Substitutions in a nanobody directed at glutaredoxin-related protein 5

The target was mitochondrial glutaredoxin-related protein 5 from Pancrustacea. The site combined loop, strand and helix, and consisted of a hydrophobic patch bordered mainly by acidic residues.

Target sequence: MAGLIRQVFRSNFTQRLPVALAQSHRFFSAEGNAPQTFTKEVLQKLVNTNKVVVFMKGNPEAPRCGFSNAVVQILRMHGVQYDAHDVLQSDELREKIKEFSEWPTIPQVFINGEFVGGCDILLQIHQSGDLIEELKKVGIESLLLQEANETDNKKEGK

Starting nanobody sequence: QVQLQESGGGLVQPGGSLRLSCAASGFTFRKSTMSWVRQAPGEGREWVSSIYIRFDIKWYADSVKGRFTIARDNVKNTLYLLMDSLKSDDTAVYYCAKGGGGGDIGGLKYWGQGTQVTVSS

Here is the predicted structure of the unmutated complex.
């Protein structure tokens, strides 16, 4: 589903991915800037808000580092919808999520409320096929698996 | 309570081999990242190797690649560092720590007491 909705800037004629409903689910903290303390309990709730939750620099439409961009690309190849949190919006979030996961870098990917990895881990489990299995555990069939299984069936009706 | 206890250090000649162990308890070992970190006399701490146990993904500092192997036993909840081709520069106290993937050891909370490795002819 590439290049559907042009949401903003006119200087970019390249089609962009549509603004997905997943983006409307992200906690952008637009108005929830009441001082949130990022305790372990708060972070645990945050990583449980969706099946896949990502902490990154920037957002999926404009990643602000190459490692965050790589995670976005991998998840797009698998067709995964996810919540994304931009740690550049809060120094406290950036530091507390590292303590929470015991992982020292951004990006960080959580599946089913559990830390899975950053860019390096996600790339390796993408290449090994373990990411497909992790997604399956939460009821997400990877787009790559669907394409590999294209030999069956049947109608799905519309 | 997270508990980490290293063992297996000792005196060894250059070119020799040694296996360090770290017994772990108080957390879910098989889902963790674990690291080996060393500190030579008069120096700061130097990351050596890490393993993300869940996916068996391993990292090594350039100074030890090809000579050291990180491993684990999920039944015994034990982390290992297999050290081959030891050099005098490997002389240090070796610590295991919970966390530390990718070589960044800042902010790690849980460390063992350390075990001394001395490489001397």
């Amino acid at each position: 589903m590439a290049g559907l909705i042009r949401q903003v800037f006119r200087s970019n004629f390249t089609q962009r991915l549509p603004v997905a409903l997943a983006q409307s689910h992200r906690f952008f903290s637009a108005e929830g800037n009441a001082p949130q303390t990022f305790t372990k309990e708060v972070l645990q709730k945050l990583v449980n808000t969706n099946k896949v939750v990502v902490f990154m620099k920037g957002n999926p439409e404009a990643p602000r580092c190459g490692f965050s961009n790589a995670v976005v690309q991998i998840l797009r190849m698998h067709g995964v919808q996810y919540d994304a949190h931009d740690v550049l919006q809060s120094d406290e979030l950036r530091e507390k999520i590292k303590e929470f996961s015991e992982w020292p870098t951004i990006p960080q990917v959580f599946i089913n409320g559990e830390f899975v990895g950053g860019c390096d881990i996600l790339l390796q489990i993408h290449q090994s096929g373990d990411l497909i299995e992790e997604l399956k555990k939460v009821g997400i069939e990877s787009l790559l698996l669907q394409e590999a299984n294209e030999t069956d069936n049947k109608k799905e009706g519309k | 309570q997270v508990q980490l206890q290293e063992s297996g250090g000792g005196l060894v000649q250059p070119g020799g081999s040694l296996r360090l162990s770290c017994a772990a308890s108080g957390f879910t070992f098989r889902k963790s990242t674990m690291s080996w970190v060393r500190q030579a006399p008069g120096e700061g701490r130097e990351w050596v190797s890490s393993i993300y146990i869940r996916f068996d993904i391993k990292w090594y500092a350039d100074s030890v690649k090809g000579r050291f192997t990180i491993a684990r036993d999920n039944v015994k909840n034990t982390l290992y560092l297999l050290m081959d081709s030891l050099k005098s520069d490997d002389t240090a106290v070796y610590y295991c720590a919970k966390g530390g993937g990718g070589g960044d050891i800042g902010g790690l909370k849980y460390w063992g007491q350390g075990t001394q490795v001395t490489v001397s002819s």

Residues were numbered sequentially along each chain, without an antibody numbering scheme. All structures and binding changes were computed predictions, and none was measured.

In the starting model, the binder's CDR2 residues Tyr52, Phe55, Ile57 and Trp59 covered the patch around target Trp103, Val116 and Ile121. At its rim, binder Lys31, Arg54 and Lys98 formed salt bridges with target glutamates. Each candidate was made from the running best, initially this design, and compared with it.

1. The first substitution was Arg54→Met, and predicted binding worsened sharply. In CDR2, the arginine had formed salt bridges with target Glu114 and Glu134 and a hydrogen bond to the Phe115 backbone. The variant could not be placed reliably on the target. Methionine is long but uncharged, which suggested that positive charge mattered here.

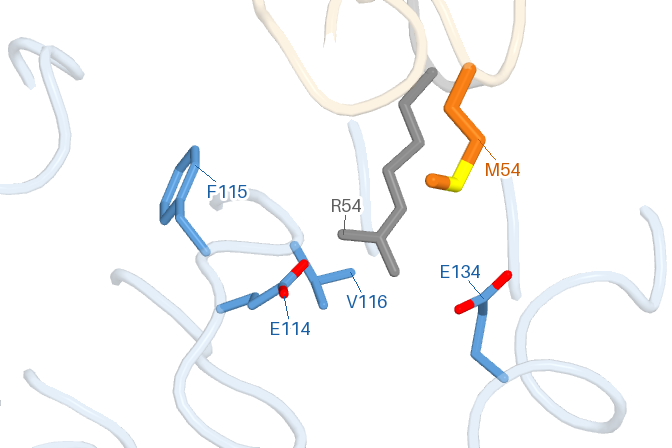
Arg54→Met beside target Glu114, Phe115 and Glu134, with the old side chain gray, the new one orange and target residues blue. The close-ups each come from a single predicted structure, whose polar contacts are dashed; the discussion ignores those that don't recur across predictions.

2. With Asp104→Ile, modelled binding held steady against the running best. Either side chain at this CDR3 position rested on target Pro104, so the contact appeared not to need a charge. The substitution was not retained.

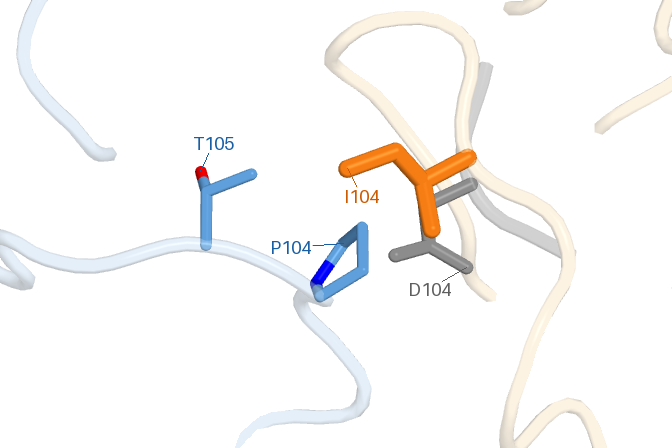
Asp104→Ile near target Pro104 and Thr105.

3. For the CDR2 variant combining Arg54→Lys, Phe55→Trp and Trp59→Arg, predicted affinity was maintained. Lys54 kept only the salt bridge to target Glu134 and lay near the like-charged Lys137. Trp55 preserved the phenylalanine's contacts except with target Ile121, while Arg59 lost the packing on Trp103 and Ile121 and merely grazed Asp120. Binder Tyr52 gained packing on target Phe115. Gains may have offset losses, and the running best was unchanged.

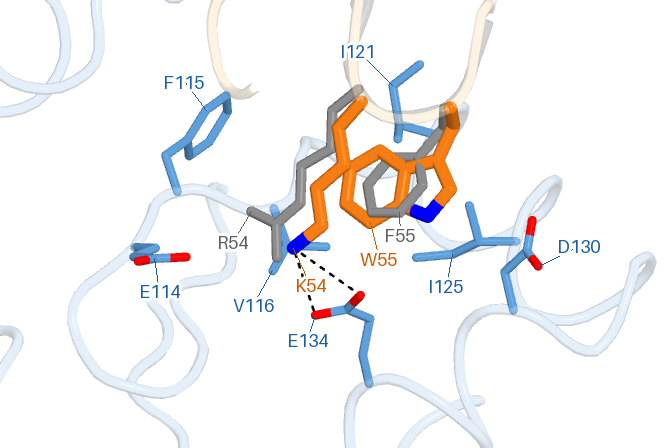
Phe55→Trp and Arg54→Lys among target Glu114, Val116, Ile125 and Glu134.

4. Next came Tyr52→Phe in CDR2, and predicted binding improved greatly. The tyrosine had hydrogen-bonded to the backbone of target Phe115 and Val116 and packed against Val116 and Ile121. Phenylalanine gave up those bonds but extended the packing to Trp103 and Phe115. Binder Lys31 also settled against target Glu114, while binder Arg54 lost its backbone hydrogen bond. Without the hydroxyl, the ring probably fitted the nonpolar patch more closely. This candidate became the running best.

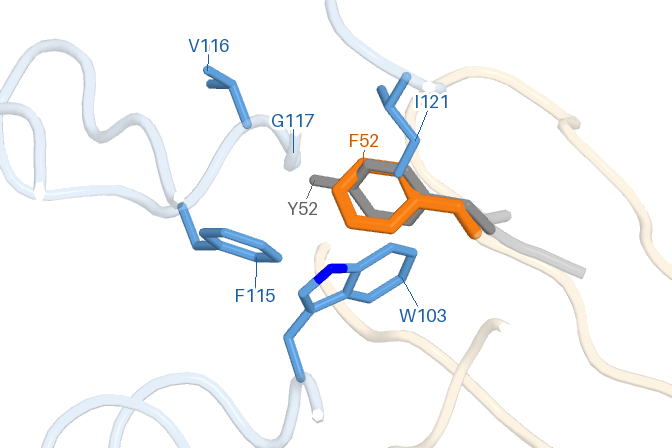
Tyr52→Phe with target Trp103, Phe115, Val116 and Ile121.

5. With Arg54→Lys, Phe55→Asn and Asp104→Phe, computed binding fell far below the running best, and no dependable pose emerged. The original residues had supplied salt bridges to target Glu114 and Glu134, a ring against Val116, Ile121 and Ile125, and contact with Pro104. Since Lys54 had been tolerated in candidate 3, replacing the ring with a small polar amide was a plausible cause, although it was not isolated.

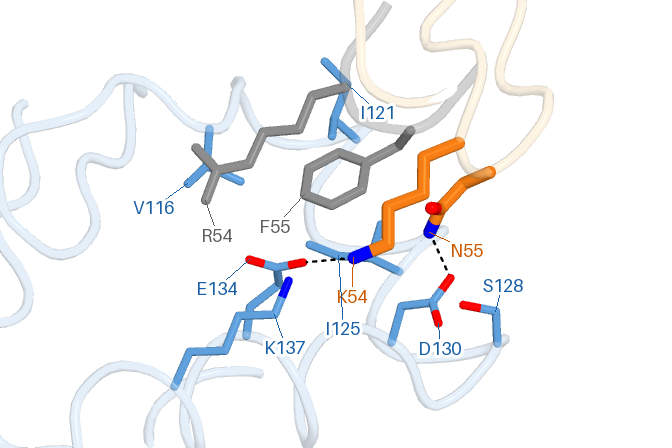
Phe55→Asn and Arg54→Lys near target Val116, Ile121, Ile125 and Glu134.

6. The Lys109→Arg variant's predicted affinity was essentially unchanged. The CDR3 lysine had made no persistent contact, whereas arginine formed a salt bridge with target Glu99. Exposed ion pairs often contribute little because water competes for both charges, which may have applied here. Lysine was retained.

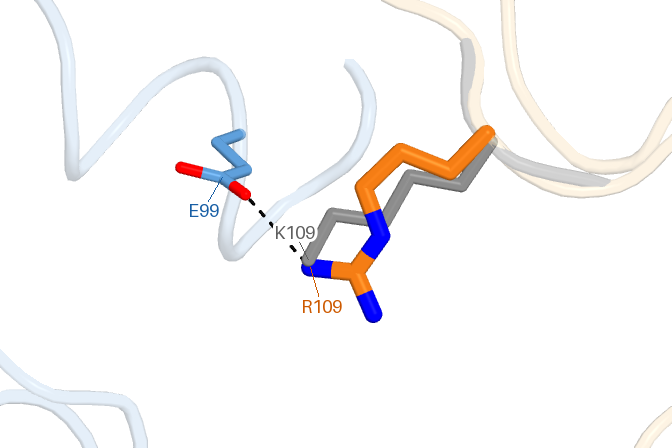
Lys109→Arg and target Glu99.

7. The consequence of Trp59→Ile was a large loss of predicted binding. The tryptophan had lain against target Trp103 and Ile121; isoleucine made no lasting contact, and binder Phe55 also lost its packing on target Ile121. The shorter, branched side chain apparently could not stand in for the broad ring, and the candidate was discarded.

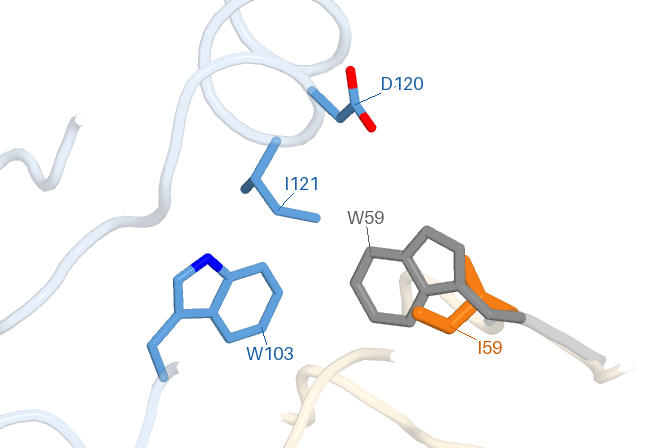
Trp59→Ile with target Trp103, Asp120 and Ile121.

8. With Ile53→Leu, modelled binding stayed level with the running best. Neither isomer engaged the target steadily from this CDR2 position. Neighbouring Phe52 lost contact with target Trp103 at no evident cost, and the substitution was not carried forward.

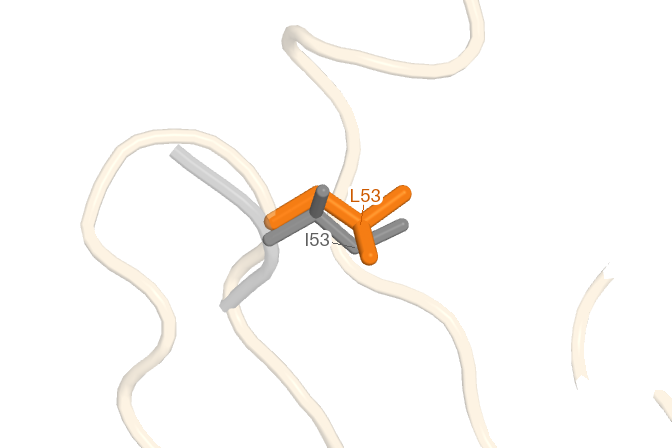
Ile53→Leu, with no target residue close enough to be drawn.

9. The Gly107→Val variant's predicted affinity increased. Glycine had made no stable contact from CDR3, whereas valine nestled against Glu102, Trp103 and Pro104 in a target loop. Its compact nonpolar side chain probably covered surface that glycine had left open. This became the running best.

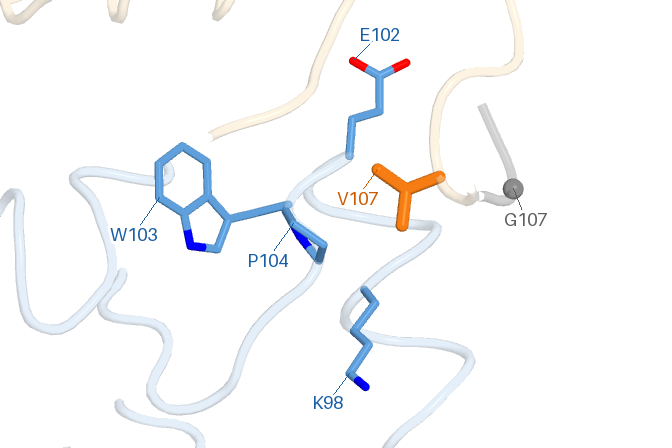
Gly107→Val beside target Lys98, Glu102, Trp103 and Pro104.

10. Leu108→Phe followed, and computed binding held. The CDR3 leucine had lacked a steady contact, and phenylalanine only brushed target Glu102, an acidic residue with presumably little to offer a larger ring. The running best stood.

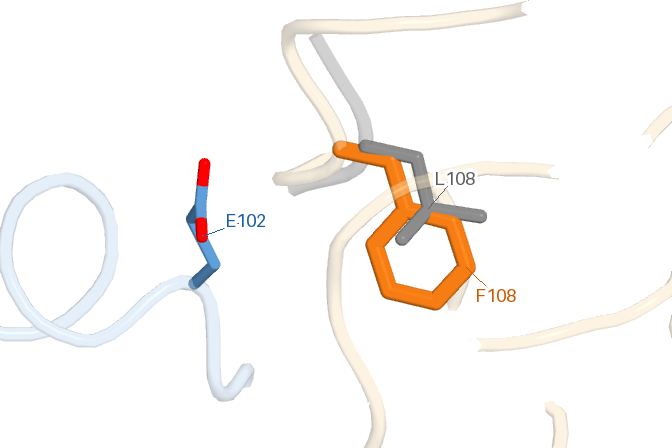
Leu108→Phe near target Glu102.

11. With Trp59→Leu, predicted binding deteriorated relative to the running best. Packing on target Trp103 and Ile121 and a hydrogen bond to Asp120 gave way to a glancing contact with Trp103. Binder Phe52 also lost contact with target Val116. Again an aliphatic replacement seemed to disturb neighbouring packing, and it was not kept.

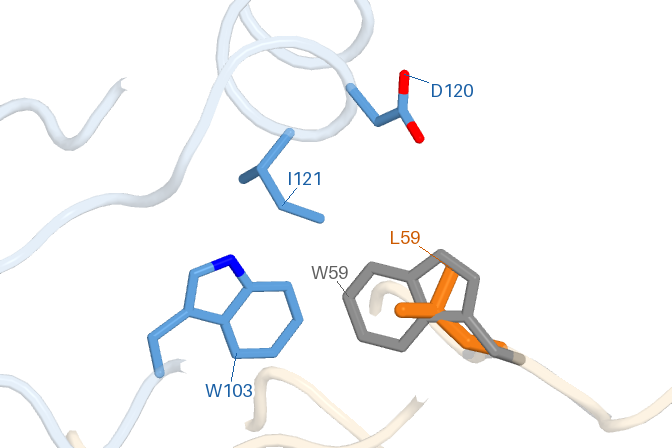
Trp59→Leu with target Trp103, Asp120 and Ile121.

12. The Ser32→Ala variant's modelled affinity was maintained. Neither residue at this CDR1 position made a sustained target contact, so the hydroxyl appeared dispensable. The running best kept its serine.

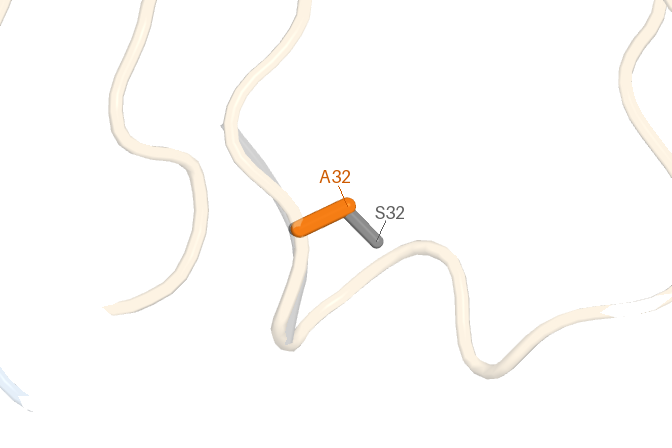
Ser32→Ala, with no target residue near enough to appear.

13. The next substitution was Phe52→Ile, and predicted binding worsened. Isoleucine still reached target Trp103 and Ile121 but lost the strand residues Phe115 and Val116, and binder Phe55 lost contact with target Ile121. A flat ring seemed better able to span the patch, and phenylalanine stayed.

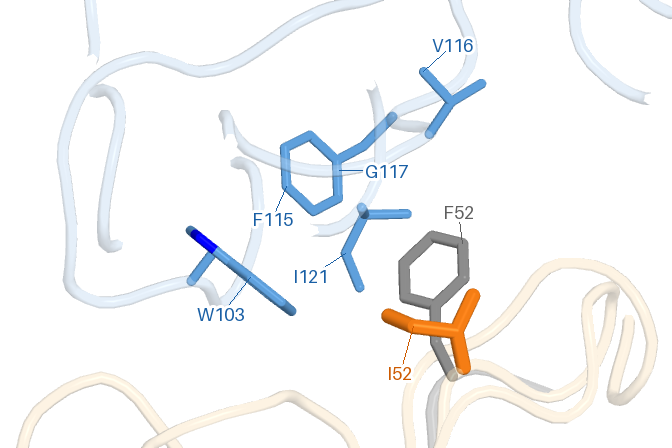
Phe52→Ile among target Trp103, Phe115, Val116 and Ile121.

14. With Asp56→Asn, Trp59→Asn and Leu108→Phe, computed binding improved over the running best. Position 56 in CDR2 had no steady contact before or after. Asn59 gave up the tryptophan's packing and hydrogen bond and only skimmed target Asp120, while Phe108, neutral on its own, again brushed target Glu102. These contacts did not explain the gain. Removing a negative charge near an acidic site may have helped, but no substitution could be credited individually. All three were carried forward.

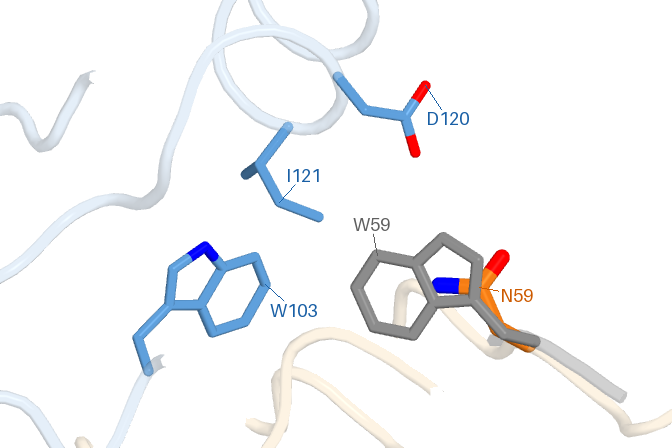
Trp59→Asn with target Trp103, Asp120 and Ile121.

15. For the variant carrying Phe52→Glu, Asn59→Asp and Gly101→Leu, predicted affinity decreased steeply, leaving no credible pose. Phe52 had spanned the hydrophobic patch, Asn59 had lightly touched target Asp120, and Gly101 in CDR3 had grazed target Trp103 and Pro104. A buried carboxylate, repulsion from Asp120 or crowding by leucine could each have contributed. None was retained.

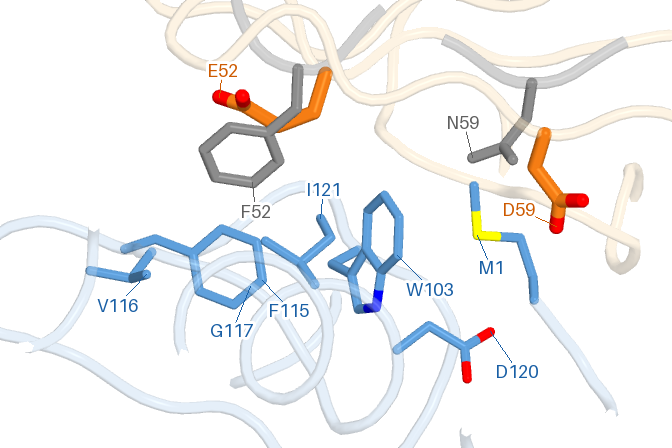
Phe52→Glu and Asn59→Asp near target Trp103, Val116, Asp120 and Ile121.

16. Arg54→Ser, Asn59→Arg and Gly99→Ser were introduced together, and predicted binding worsened greatly, with no reliable placement on the target. Arg54 had paired with target Glu134, whereas Asn59 and the CDR3 residue Gly99 had made only marginal contact with target Asp120 and Glu102, respectively. Loss of the charge at position 54 was a likely cause, in keeping with candidate 1, but the other substitutions could not be excluded.

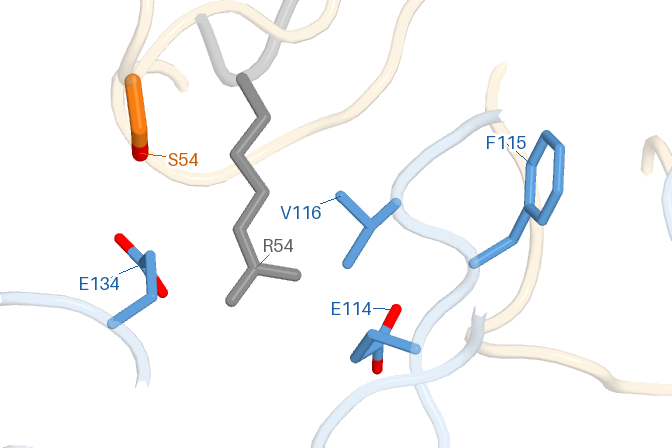
Arg54→Ser beside target Glu114, Phe115, Val116 and Glu134.

The best design overall was candidate 14, which carried Tyr52→Phe, Asp56→Asn, Trp59→Asn, Gly107→Val and Leu108→Phe. Its interface was modelled with confidence, and its predicted binding far exceeded that of the starting design.

Final nanobody sequence: QVQLQESGGGLVQPGGSLRLSCAASGFTFRKSTMSWVRQAPGEGREWVSSIFIRFNIKNYADSVKGRFTIARDNVKNTLYLLMDSLKSDDTAVYYCAKGGGGGDIGVFKYWGQGTQVTVSS

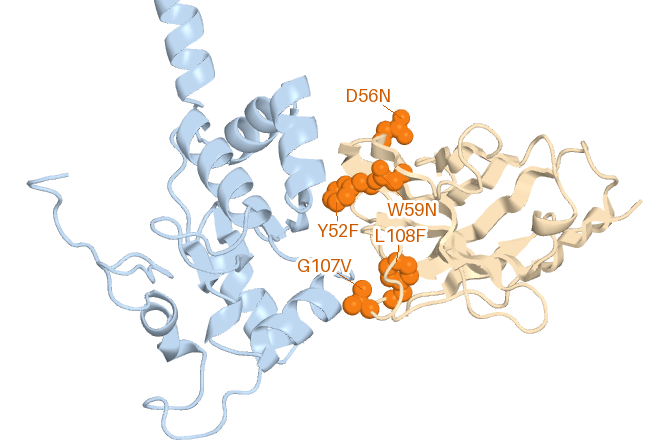
The final complex, with the target pale blue, the binder pale orange and side chains differing from the start as orange spheres.

Taken together, the predictions favored a hydrophobic centre with positive charges at its edge. At binder position 52 they preferred phenylalanine, lying across target Trp103, Phe115, Val116, Gly117 and Ile121, to tyrosine or isoleucine. Binder Phe55 and Ile57 extended the packing over the helical surface around target Ile121, and valine at binder position 107 covered the loop around target Trp103. Position 54 appeared to need a basic side chain facing target Glu134. Binder Lys31 and Lys98, which were never varied, paired with target Glu114 and Glu102, respectively.

The predictions disfavored candidates with an uncharged residue at position 54 and, on evidence from combined substitutions only, those with glutamate at 52 or asparagine at 55. At position 59 they disfavored isoleucine and leucine, although tryptophan could give way to a polar residue in some combinations. Single substitutions at positions 32, 53, 104, 108 and 109 made little predicted difference.